Researcher: The target is a DUF4326 domain-containing protein from Pseudomonadota: MSRPVRVQLSRQKGWRMPPNTVKVDRTSKWGNSHRIGDDIIVFGGAKAVEVLRNIDAAQAVEAFRTDAARLPPTVWERLRGKNLACWCKIGSPCHADVLLELANAPAQPPGAET

The starting nanobody, numbered sequentially along its chain, is: EVQLVESGGGLVQPGGSLTLSCAASGFSSDIYVMAWYRQAPGKKRELVAGVLSDGTTVYMDSVKGRFTISRDNAKNSVYLQMNSLRAEDTAVYYCAAREYEDLLIEYWGQGTLVTVSS

A model of the two together, with the target as the first chain:
Amino acid sequence: MSRPVRVQLSRQKGWRMPPNTVKVDRTSKWGNSHRIGDDIIVFGGAKAVEVLRNIDAAQAVEAFRTDAARLPPTVWERLRGKNLACWCKIGSPCHADVLLELANAPAQPPGAET
Amino acid sequence: EVQLVESGGGLVQPGGSLTLSCAASGFSSDIYVMAWYRQAPGKKRELVAGVLSDGTTVYMDSVKGRFTISRDNAKNSVYLQMNSLRAEDTAVYYCAAREYEDLLIEYWGQGTLVTVSS
């Protein structure tokens, strides 16, 4: 399996999306609906339910991770082996990294102990 | 297509009450969470209350004891009973929902205006 990577979208003239790349920004179903500055309800973390207010980028990504972890692994099959493109600066917290982890995880069923 | 339709907004005097309703349609799986947000002019949108499919509720501190969120799973509807209304409760109130099979997507209604004024 090739090593899919996170890609930063650009509006620079001449920039083109690489092949085998899926856009995962907020215009797609894969986007992170948690925005910097939002109040959000967080499920399945250290507490069963909590509210975070005026969130930052890291909190938005962690909330996305918590939401995504509740979905069955078959959801991510369409993203397996594909580069994932978002506007976030490379090196900054981004939900695309969460999607890369989930889509390209080793083939184990959910709930497996090992 | 997914729709969330809010109703019940209006003009009310301080100390008064209103009930907001939100009817959800077009979802392909059970709705996991429904919530009310509000946005006053010039302010950021803030969470007012939320309710999960199992009945678990959350509230912002300023509305606890005054507002009650409830849902009717058979009708895919959520309600916000607002009592002891204050001028600072004036805002556009938005219904939001997430479904189990598409938990990453949050759907929003168009909003209903609540004005608390003499």

Modeller: All structures and binding effects here are computed predictions, presumably reasonable guesses but not measurements.

Researcher: Does Y32M/L103Y/E106K in the binder do anything to binding at all?

Modeller: Yes, it strengthens predicted binding and becomes the current lead. M32 keeps tyrosine's contact with target F43 but loses its hydrogen bond to R70. The broader Y103 adds target F43 and D67 to leucine's contacts with R70 and L71, while K106 only grazes the target. Binder R98 shifts a hydrogen bond from target S33 to the I41 backbone. This round cannot apportion the credit.

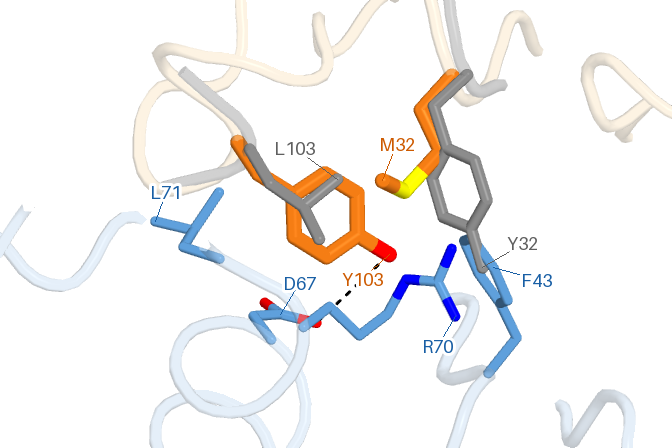
L103Y and Y32M near target F43, D67, R70 and L71, with old side chains gray, new ones orange and target residues blue. The close-ups each come from a single predicted structure, whose polar contacts are dashed; a bond that most other predictions lack is treated as absent in the text.

Researcher: Can you tell me whether V33W/G50Y improves or worsens binding?

Modeller: It greatly worsens predicted binding. Binder V33 rests against target F43 and G50 brushes target I41, but the variant has no reliable placement. There may be too little room for these large rings.

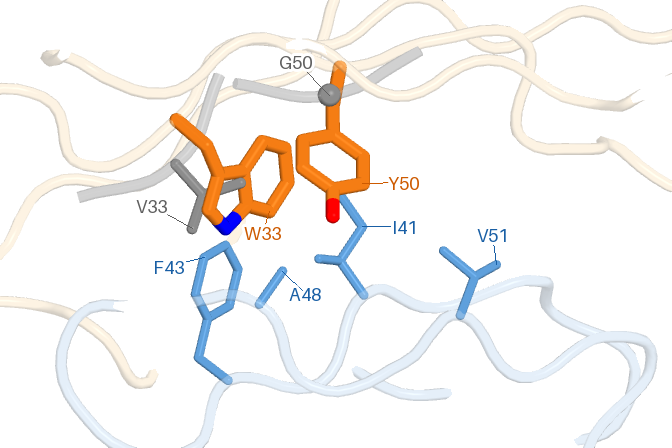
V33W/G50Y near target I41, F43, A48 and V51.

Researcher: Would R98Q be a step backward?

Modeller: Yes, predicted binding worsens. In the binder's CDR3 loop, R98 forms a salt bridge with target D67 and a hydrogen bond to the I41 backbone. Neutral glutamine loses both, suggesting that arginine's charge and reach matter.

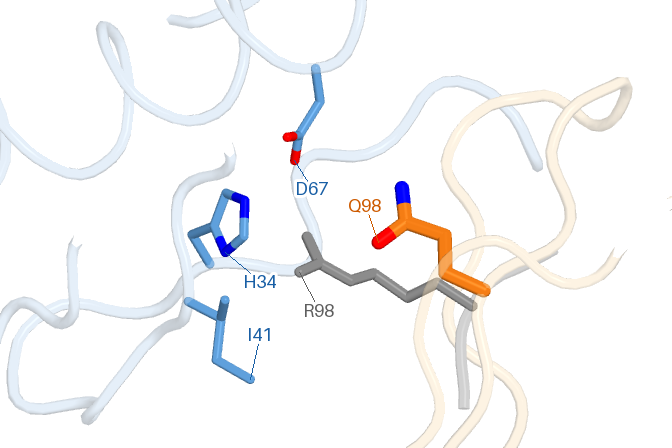
R98Q near target H34, I41 and D67.

Researcher: Should I expect L52F to leave binding intact, or change it?

Modeller: Expect a large change for the worse. In CDR2, L52 nestles against target F43 and V49. Phenylalanine is also hydrophobic, yet yields no convincing bound arrangement, so leucine's size and shape probably count too.

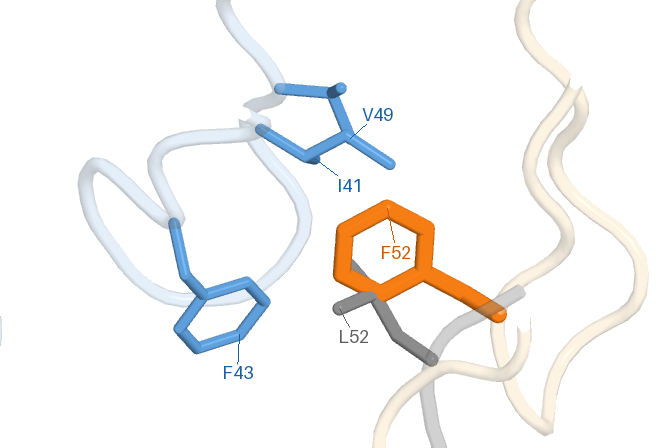
L52F near target I41, F43 and V49.

Researcher: Does Y100Q do anything to binding?

Modeller: Yes, it strengthens predicted binding and joins the current lead. This CDR3 tyrosine only skims target R70 and L71, and glutamine skims L71. Binder V33 and Y103 lose their packing against target F43, and binder R98 loses its bond to target I41, so the contacts don't explain the gain.

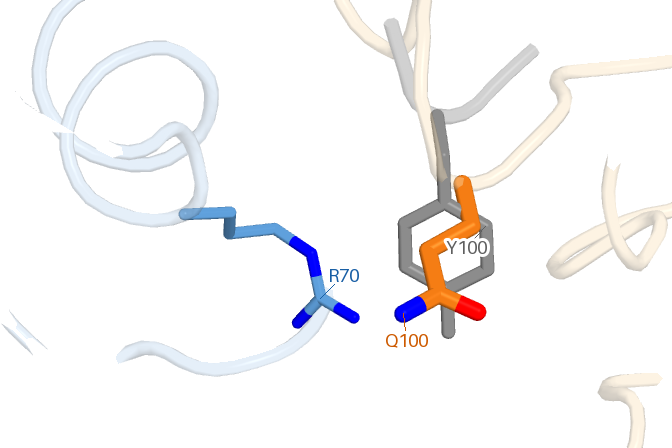
Y100Q near target R70.

Researcher: Does R98K/Y103E improve or worsen binding?

Modeller: It sharply worsens predicted binding, leaving no dependable complex. In the current lead, R98 pairs with target D67, and Y103 lies against target D67 and R70. Lysine may lack the reach, or glutamate may repel D67, but their effects aren't separated.

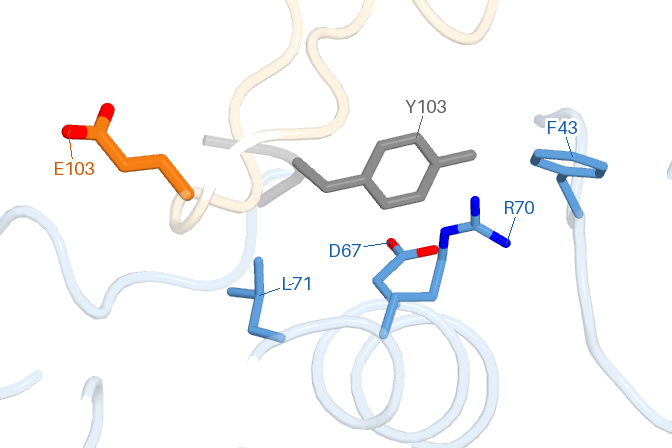
Y103E, laid onto the earlier design's pose, near target F43, D67, R70 and L71.

Researcher: Would L52F/R98Y/Q100F be a step backward?

Modeller: Yes, a long one in the predictions, with no trustworthy placement. It repeats L52F, already damaging alone, and removes the charge that pairs with target D67. The effect of replacing Q100, which only brushes target L71, is unclear.

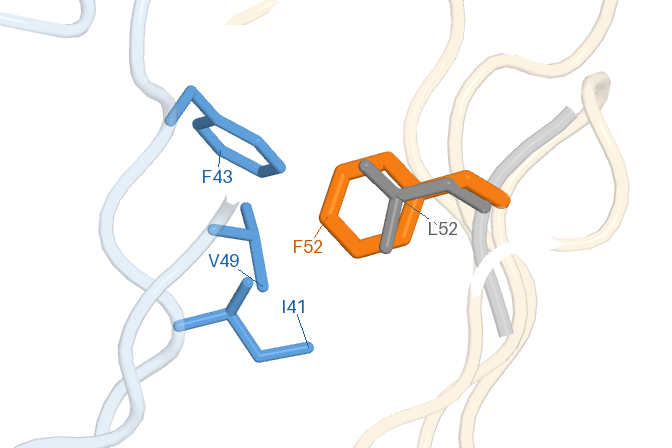
L52F near target I41, F43 and V49.

Researcher: Should I expect M32Y to leave binding intact?

Modeller: No, expect it to become much weaker. In the current lead's CDR1, M32 only grazes target F43 and R70. Restoring tyrosine gives closer contact with both and a hydrogen bond to R70. Those contacts don't explain the loss, but this round does isolate a preference for methionine.

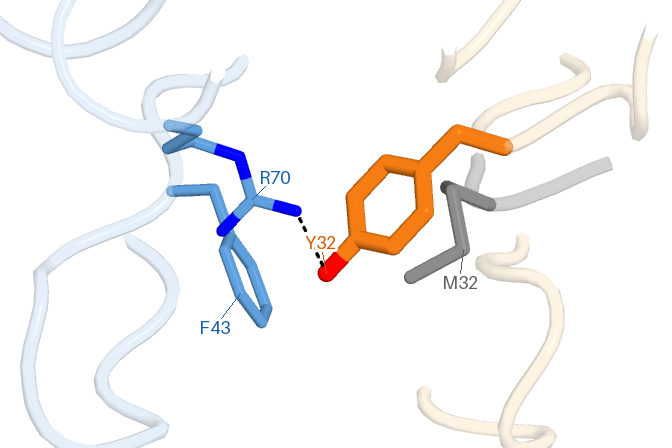
M32Y near target F43 and R70.

Researcher: Does K106Y affect binding at all?

Modeller: Yes, it weakens predicted binding. This CDR3 lysine lightly touches target S33, H34 and I40. Tyrosine settles against S33 and H34 and hydrogen-bonds to H34, while binder V33 and Y103 regain target F43. Losing the positive charge may outweigh those additions.

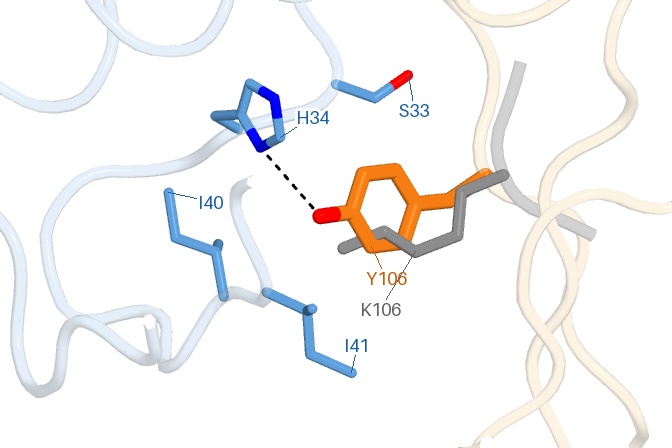
K106Y near target S33, H34, I40 and I41.

Researcher: Can you tell me whether G50E/T56N/R98Y improves or worsens binding?

Modeller: It worsens predicted binding severely, and no credible complex emerges. In CDR2, G50 and T56 have only glancing contacts with target I41 and V49, respectively. Placing a charge beside hydrophobic I41 could be costly, as could losing the salt bridge to target D67.

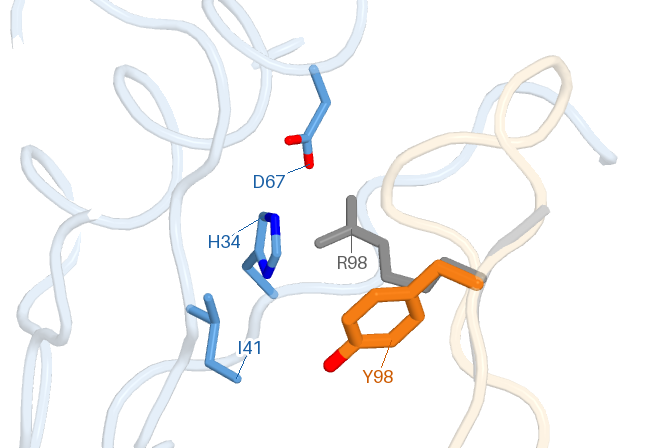
R98Y, laid onto the earlier design's pose, near target H34, I41 and D67.

Researcher: Would M32V/V58I/Q100V set this binder back?

Modeller: Yes, modelled binding worsens. V32 sits closer to target F43 than methionine does, binder V33 and Y103 regain F43, and V100 still just skims target L71. In CDR2, I58 keeps target I41 and V49 but loses V51. That loss might contribute, though no substitution is isolated.

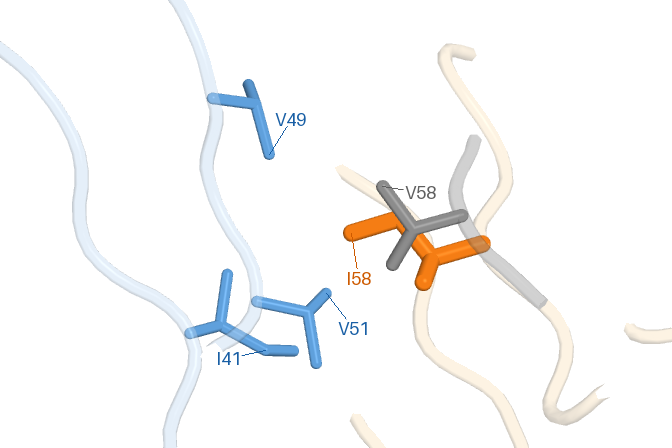
V58I near target I41, V49 and V51.

Researcher: Should I expect D102N/I105R to leave binding intact, or change it?

Modeller: Expect a change for the better, and both substitutions enter the current lead. Neither CDR3 position touches the target consistently, before or after, but binder K106 now rests against target S33 and hydrogen-bonds to H34. The benefit may be indirect, through loop shape or a more positive charge near acidic target residues.

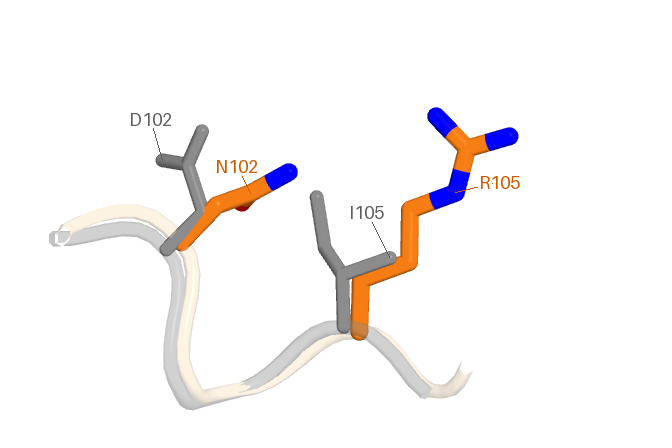
D102N/I105R, with no target residue close enough to be drawn.

Researcher: Does Y103H do anything to binding?

Modeller: Yes, it weakens computed binding. Histidine keeps tyrosine's contacts with target D67 and R70, adding L71 and a hydrogen bond to the D67 backbone. Binder R98 also regains its bond to target I41. However, binder L104 loses target W76, and that hydrophobic contact may be worth more than the new bonds.

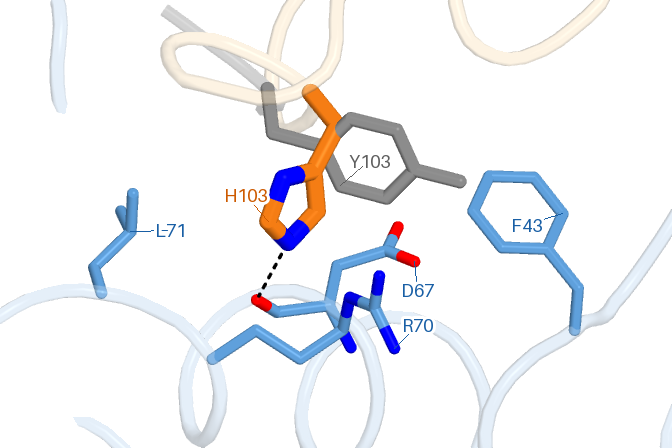
Y103H near target F43, D67, R70 and L71.

Researcher: Does V58I/R98V improve or worsen binding?

Modeller: It greatly worsens predicted binding. Here I58 keeps target I41 and V51 and adds V49, but the short, neutral V98 loses the salt bridge to target D67. Binder L104 also loses D67, and binder K106 loses its hold on target S33 and H34. R98V seems the likelier cause.

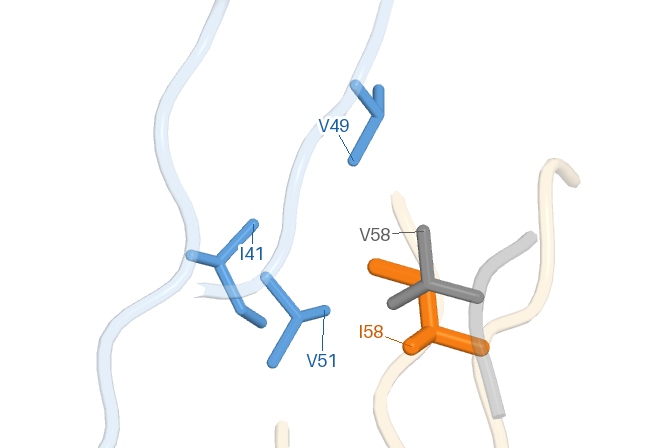
V58I near target I41, V49 and V51.

Researcher: Would Y103Q/L104M be a step backward?

Modeller: Yes, predicted binding worsens. M104 preserves leucine's backbone hydrogen bond to target S33 and its contacts with F64, D67, A68, L71 and W76. Q103, however, loses tyrosine's packing against target D67 and R70. Elsewhere, binder V58 gains target V49 and K106 loosens from target S33. The missing ring is a plausible cause.

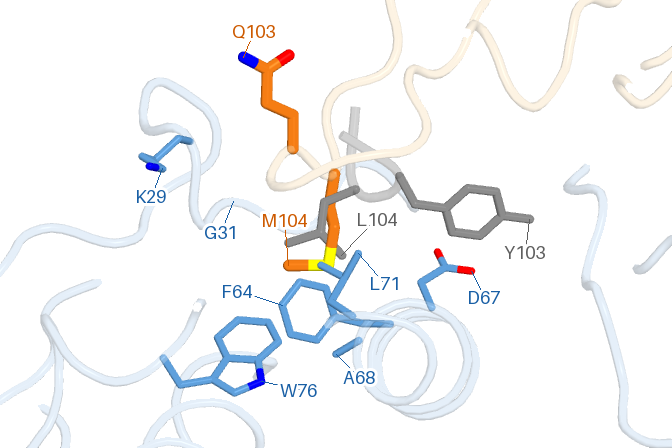
Y103Q/L104M near target residues including F64, D67, A68, L71 and W76.

Researcher: Should I expect L52D/Y103K to leave binding intact, or change it?

Modeller: Expect a steep decline. D52 trades hydrophobic contact with target F43 and V49 for a hydrogen bond to the A48 backbone. K103 touches target L71 but puts a positive charge beside R70. Both look like poor chemical matches. Binder L104 also loses target W76, and K106 its bond to target H34.

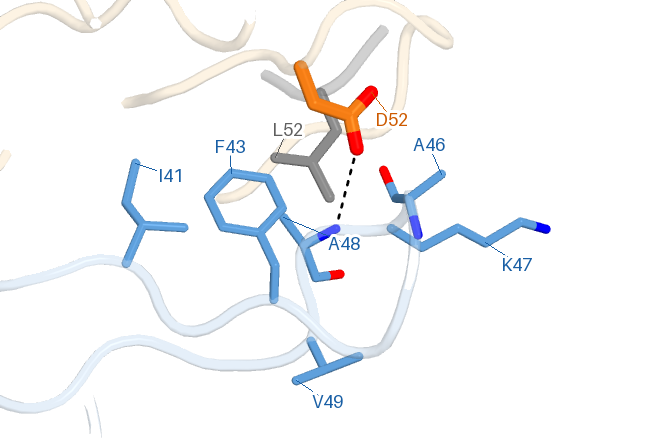
L52D near target residues including F43, A48 and V49.

Researcher: Does Y103K/K106N do anything to binding?

Modeller: Yes, it greatly weakens predicted binding. K103 again sits beside target R70, probably repelling it. In the current lead, K106 contacts target S33, hydrogen-bonds to H34 and forms a salt bridge with D38, whereas the shorter, neutral asparagine merely brushes S33.

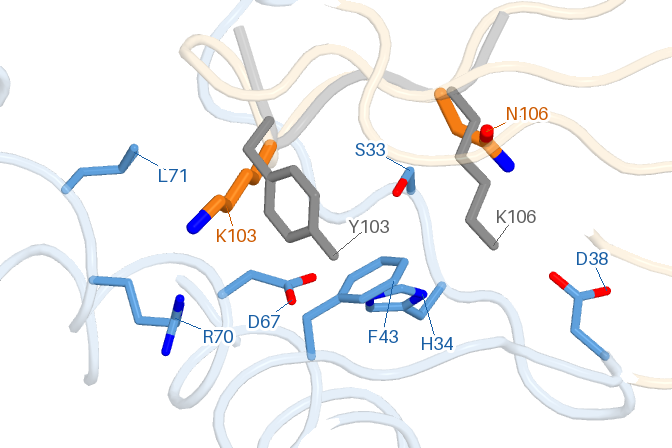
Y103K/K106N near target residues including S33, H34, D38, D67 and R70.

Researcher: Which design comes out best overall?

Modeller: The one carrying Y32M/Y100Q/D102N/L103Y/I105R/E106K. It is predicted to bind far better than the start, with a confidently modelled interface: EVQLVESGGGLVQPGGSLTLSCAASGFSSDIMVMAWYRQAPGKKRELVAGVLSDGTTVYMDSVKGRFTISRDNAKNSVYLQMNSLRAEDTAVYYCAAREQENYLRKYWGQGTLVTVSS

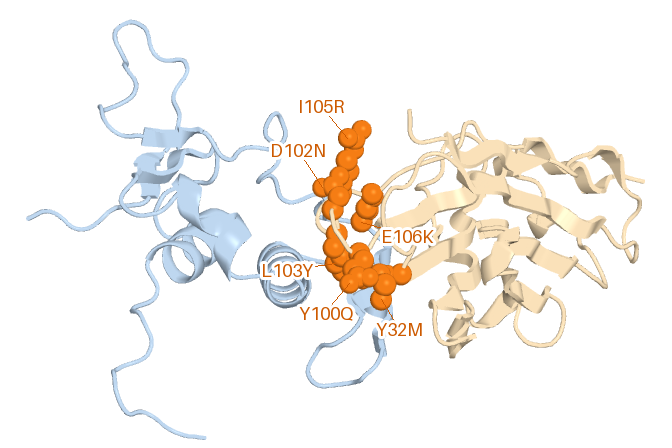
The final complex, with the target pale blue, the binder pale orange and side chains that differ from the start as orange spheres.

Researcher: What does this target want from a binder?

Modeller: In CDR3, the predictions favor arginine at 98 to pair with target D67, tyrosine at 103 against target D67 and R70, and lysine at 106 reaching target H34 and D38. Binder L104 supplies a hydrophobic side chain among target F64, A68, L71 and W76. Binder Q100 and the N102/R105 pair are also favored, despite little direct contact.

Along the target's strands, the predictions favor moderately sized hydrophobic side chains: binder M32 against target F43, L52 against target F43 and V49, and V58 against target I41 and V51. Binder framework residues Y37, K44 and L47 add hydrogen bonds, mostly around target G37 and D39, though no round tests them.

The predictions argue against replacing binder R98, or placing tyrosine at 32 or phenylalanine at 52. Combined substitutions also caution against bulk at 33 and 50 and charge at 52 or 103. Extra contacts alone are a poor guide, since several variants gain hydrogen bonds yet are predicted to bind worse.